Antibody variants against a Pseudomonas antitoxin domain

The target is a Pseudomonas protein containing an antitoxin Xre/MbcA/ParS-like toxin-binding domain. The site is mostly helical, with a mix of charged and nonpolar side chains.

Target sequence: MAKNANHWEQEAQRTLRVVETMDYATSVFGNRGLAARWMHQPARGLNRRTPIELVLTDRDGCEAVLNYLGRIEYGVYC

Starting antibody Fv: VH: EVKLVESGGGLVKPGGSLKLSCTASGIDYDNVEQSWVRQIPEKRLEWVASIRRGGKIFYPDSVKGRFTISRDNVRNILYLQMSSLRSEDTALYYCARNALLYYWGQGTLVTVSS VL: DIVMTQAAFSNPVTLGTSASISCRSTKSLVDSDGNTDLYWYLQKPGQSPQLLIYQLTNRISGVPDRFSSSGSGTDFTLRISRVEAEDVGVYYCAQKYNNRLTFGGGTKLEIK

Everything said here about structures and binding is computed, not measured. Numbering is sequential along each chain, and antibody residues are marked heavy or light. Each design is built on and compared with the current lead, initially the starting Fv.

Heavy R53Q+N98D+L100S with light Y54P ranks about level with the start and is not kept. In CDR-H2, heavy Q53 trades target L66 and N67 for a hydrogen bond to E20. In CDR-H3, heavy D98 and S100 only graze the target, while light P54 in the framework shifts from target T15 to V19. Gains and losses may offset each other.

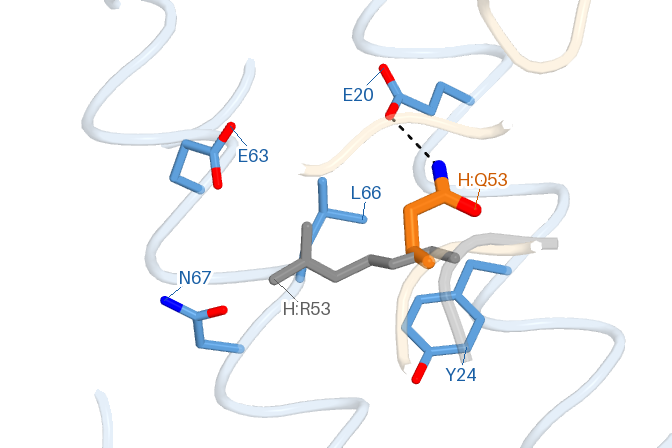
Heavy R53Q near target E20, Y24, E63, L66 and N67, with the old side chain gray, the new one orange and target residues blue. Dashes in these pictures mark polar contacts in a single prediction; the text goes by what most predictions agree on, which may be fewer bonds.

Heavy Y103A makes no real difference by the score and is set aside. This CDR-H3 tyrosine hydrogen-bonds to target E9 and Q13, and alanine makes no lasting contact, so those bonds seem to add little.

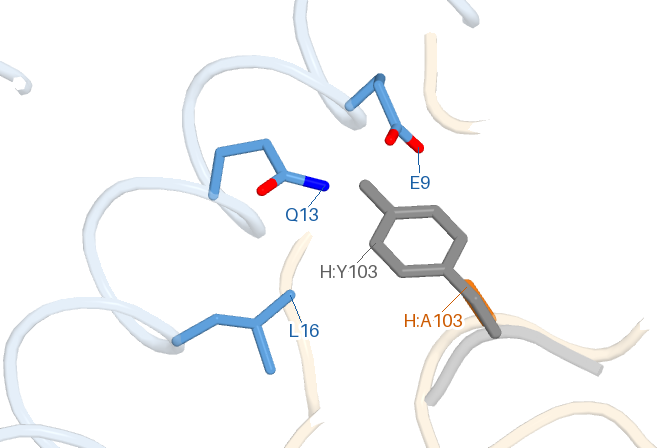
Heavy Y103A with target E9, Q13 and L16.

Heavy N98Y is predicted to stabilize the complex greatly and becomes the current lead. The CDR-H3 asparagine hardly reaches target L16 and E20, whereas tyrosine rests against L16, plausibly covering nonpolar surface that a short amide cannot. Light S32 also gains hydrogen bonds to the backbone of target R32 and G33.

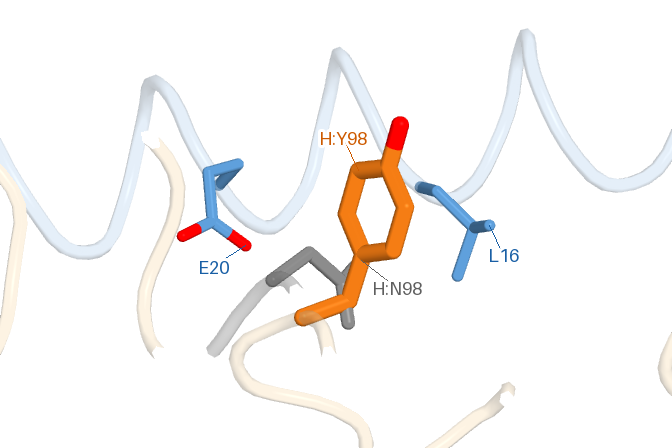
Heavy N98Y beside target L16 and E20.

Heavy E33V ranks better and is carried forward. The CDR-H1 glutamate lies close to target E20 and D23, both also negative. Valine keeps the backbone hydrogen bond to E20 and packs against that residue, so relief of charge repulsion is the likely benefit.

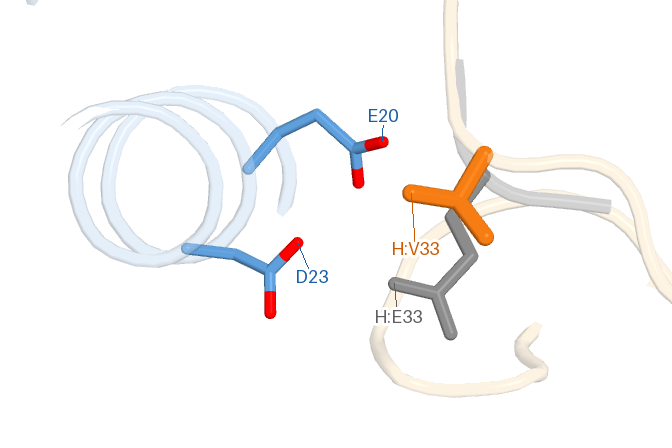
Heavy E33V beside target E20 and D23.

Light N35Y leaves the ranking essentially unchanged and is not adopted. In CDR-L1, tyrosine lies against target R32, which asparagine only brushes. Light S32 loses its hydrogen bonds to the target, perhaps cancelling the gain.

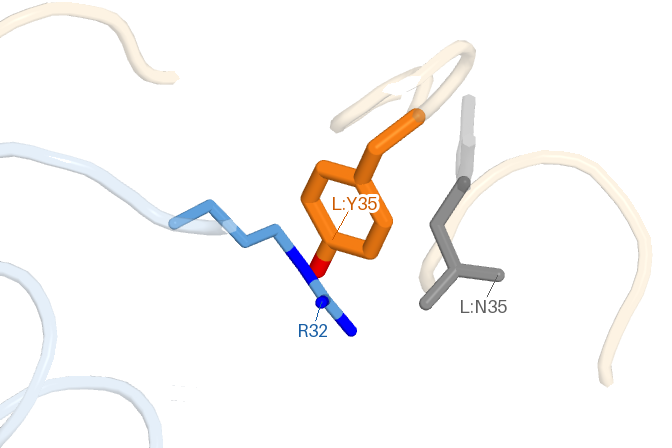
Light N35Y next to target R32.

Heavy Y98H+Y102D with light S32F+I60P is far inferior by the score. The changes replace the CDR-H3 tyrosines on target L16, a hydrogen-bonding CDR-L1 serine, and the CDR-L2 isoleucine on target A12 and T15. The variant cannot be placed reliably on the target, so no single change can be blamed.

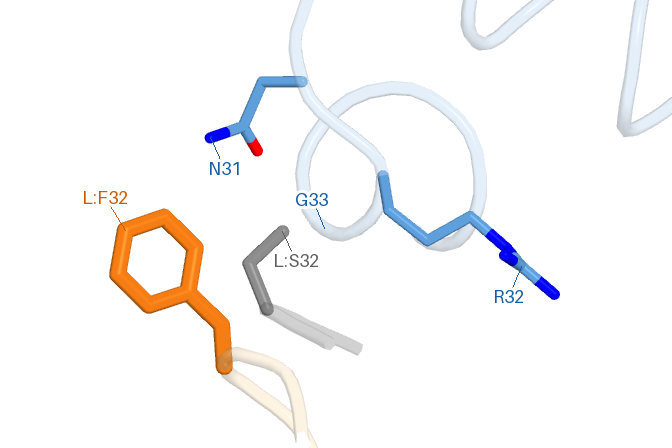
Light S32F near target N31, R32 and G33, with the variant laid onto the earlier design's pose.

Light D31Y+S32E+D37G+N99S ranks alongside the current lead, which stays. CDR-L1 loses its salt bridges to target R32 and the hydrogen bonds of light S32, though light Y31 still leans on the arginine. Light position 99 in CDR-L3 remains marginal. These polar contacts appear dispensable in this combination.

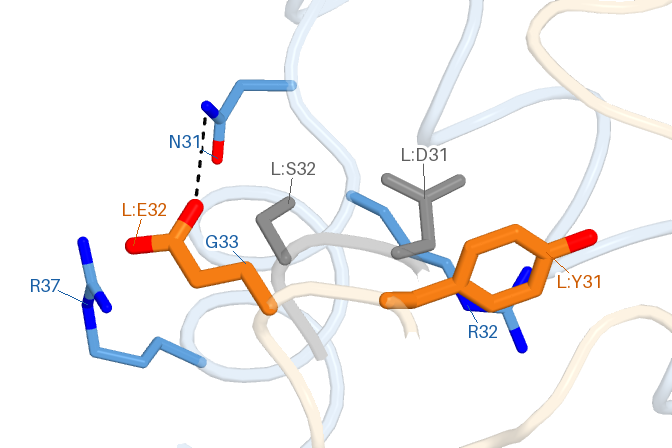
Light S32E and D31Y with target N31, R32, G33 and R37.

Light Y54T is predicted to destabilize the complex. The framework tyrosine covers target T15 and V19, while threonine scarcely reaches T15, and light I60 loses T15 too. Coverage of V19 may be what matters, since proline retains it in the earlier design that ranks level.

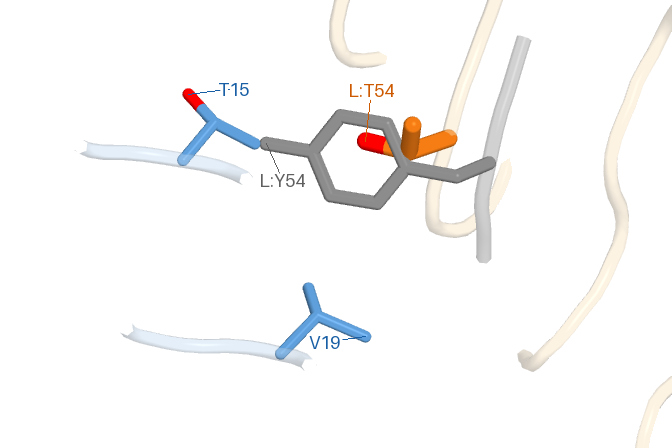
Light Y54T beside target T15 and V19.

With light I60F the ranking holds steady, and the current lead is retained. Phenylalanine keeps the CDR-L2 packing on target A12 and T15 and extends it to L16. Heavy Y102 loses A12, however, so the ring may only redistribute contact.

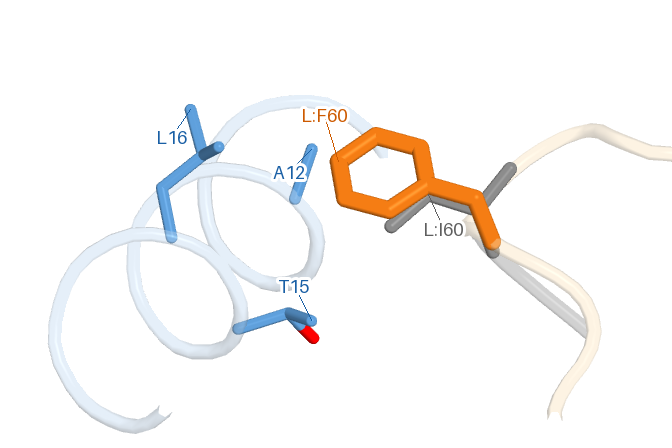
Light I60F against target A12, T15 and L16.

Heavy R52Y ranks worse. In the current lead, this CDR-H2 arginine packs against target Y24 and S27, hydrogen-bonds to S27 and forms a salt bridge with E73. Tyrosine keeps the packing and hydrogen-bonds to target D23, but has no charge to pair with E73.

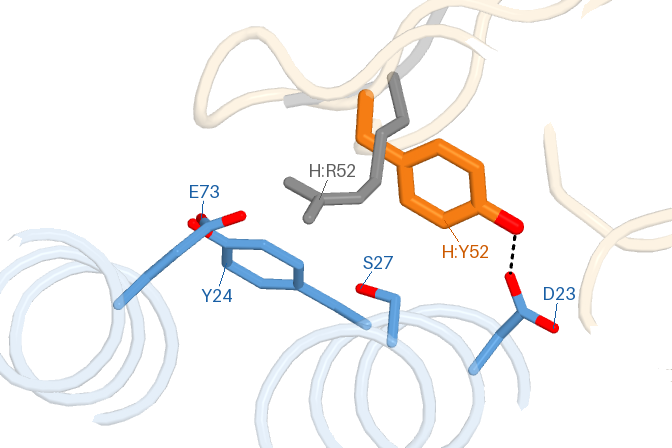
Heavy R52Y among target D23, Y24, S27 and E73.

Heavy R52S is inferior by the score. Serine makes no stable target contact in the arginine's place. With both a large and a small neutral residue falling behind, the shared loss of the salt bridge to target E73 is a plausible cause.

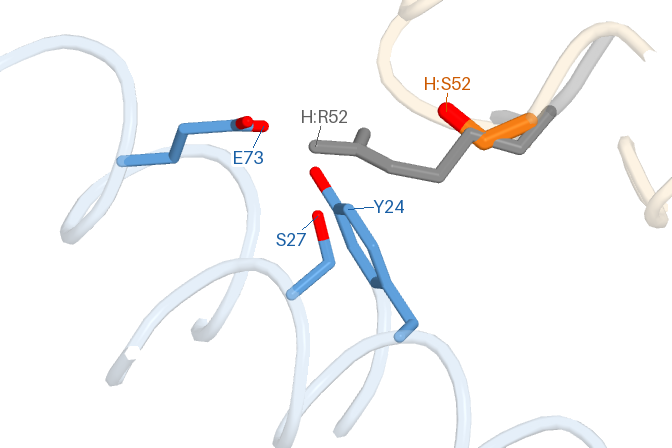
Heavy R52S with target Y24, S27 and E73.

Heavy D28S+Y29L with light S32F+Y54H ranks below the current lead. The CDR-H1 positions give up their faint contact with target R59, and light F32 cannot make the serine's hydrogen bonds. Light H54 keeps target T15 but loses V19, echoing the threonine result, although the changes cannot be separated.

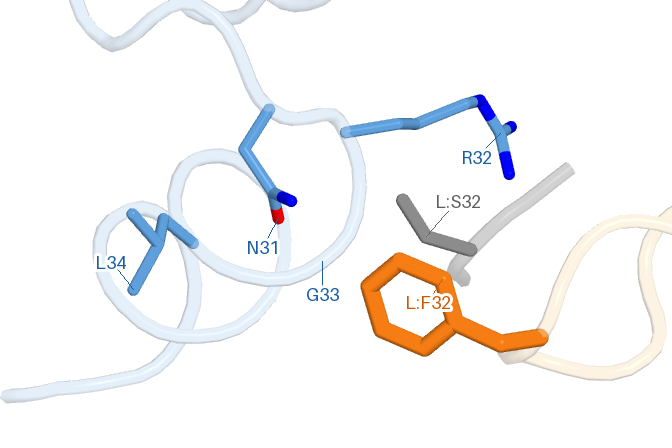
Light S32F near target N31, R32, G33 and L34.

Heavy D28E+V33W+Y98N with light I60F is predicted to destabilize the complex. Heavy E28 gains a salt bridge to target R17 and contacts R59, and light F60 again reaches target L16. Heavy W33 keeps only the backbone bond to target E20, and heavy N98 largely releases L16 and E20. Undoing the earlier large gain at heavy 98 is the likeliest cost.

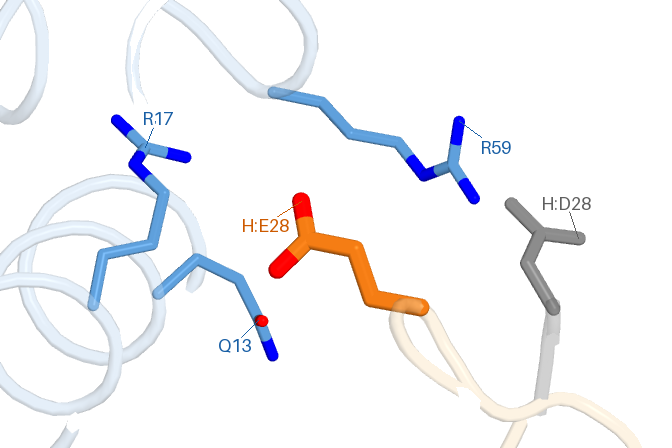
Heavy D28E with target Q13, R17 and R59.

Light D31E is on par by the score and is not kept. The longer CDR-L1 acid still lies against target R32 but loses the salt bridge, another sign that this pairing contributes little.

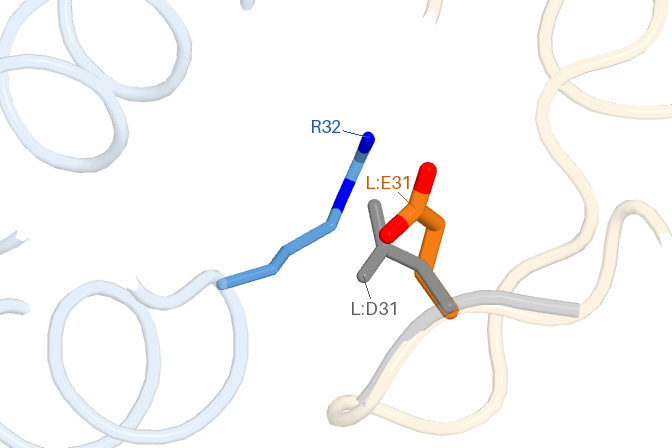
Light D31E next to target R32.

Heavy Y29W ranks neither better nor worse, so the current lead stands. The CDR-H1 tyrosine just skims target R59, whereas tryptophan spreads over R17, E20, R59, C62 and L66 and hydrogen-bonds to E63. The contacts do not explain why this brings no gain.

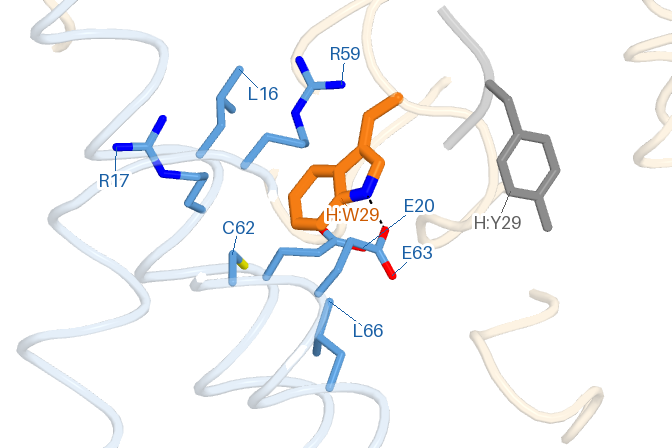
Heavy Y29W among target L16, R17, E20, R59, C62, E63 and L66, with the old binder laid onto the new pose.

Heavy D28E+R53S with light N35Y+I60F is superior by the score and becomes the current lead. Heavy E28 packs against target R59, light Y35 against R32, and light F60 against A12, T15 and L16. Heavy S53 keeps target Y24 but gives up the arginine's contacts with E63, L66 and N67. Heavy Y29 now reaches target C62 and E63, and heavy N31 bonds to the backbone of target L66, suggesting that the smaller serine lets CDR-H1 settle closer. Both light changes are neutral alone and neither heavy change is tested alone, so the credit belongs to the set.

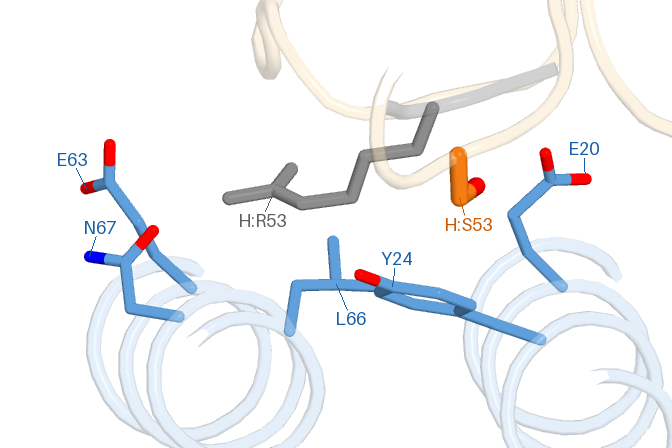
Heavy R53S with target E20, Y24, E63, L66 and N67.

This design is the best overall, carrying heavy D28E+E33V+R53S+N98Y and light N35Y+I60F. It ranks far better than the start, and its interface is predicted with confidence.

Final sequence: VH: EVKLVESGGGLVKPGGSLKLSCTASGIEYDNVVQSWVRQIPEKRLEWVASIRSGGKIFYPDSVKGRFTISRDNVRNILYLQMSSLRSEDTALYYCARYALLYYWGQGTLVTVSS VL: DIVMTQAAFSNPVTLGTSASISCRSTKSLVDSDGYTDLYWYLQKPGQSPQLLIYQLTNRFSGVPDRFSSSGSGTDFTLRISRVEAEDVGVYYCAQKYNNRLTFGGGTKLEIK

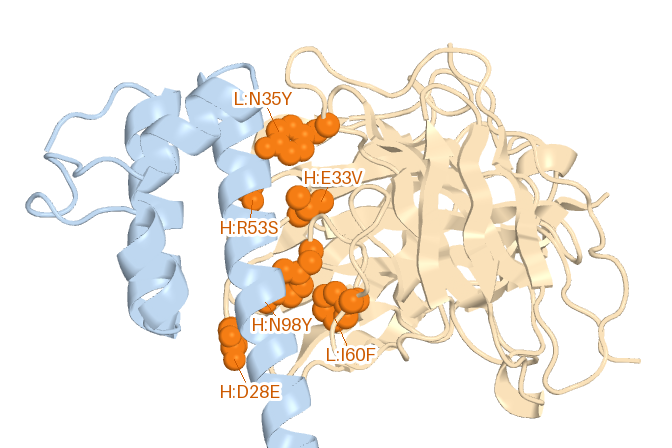
The whole final complex, with the target pale blue, the binder pale orange and side chains that differ from the start as orange spheres.

The predictions favor a binder that covers the nonpolar face of the target helix bearing T15, L16 and V19. Tyrosine at heavy 98, against L16, gives the largest single gain, and tyrosine at light 54 serves T15 and V19. Beside the acidic target E20 and D23, heavy 33 does better with neutral valine, while heavy 52 favors arginine facing target E73. Heavy E28 and S53 with light Y35 and F60 are favored as a group.

The predictions argue against an acid at heavy 33, a return to asparagine at heavy 98, threonine at light 54 and loss of the charge at heavy 52. Heavy 103 and the CDR-L1 contacts around target R32 look tolerant, and a larger ring at heavy 29 or light 60 adds contact without improving the ranking on its own.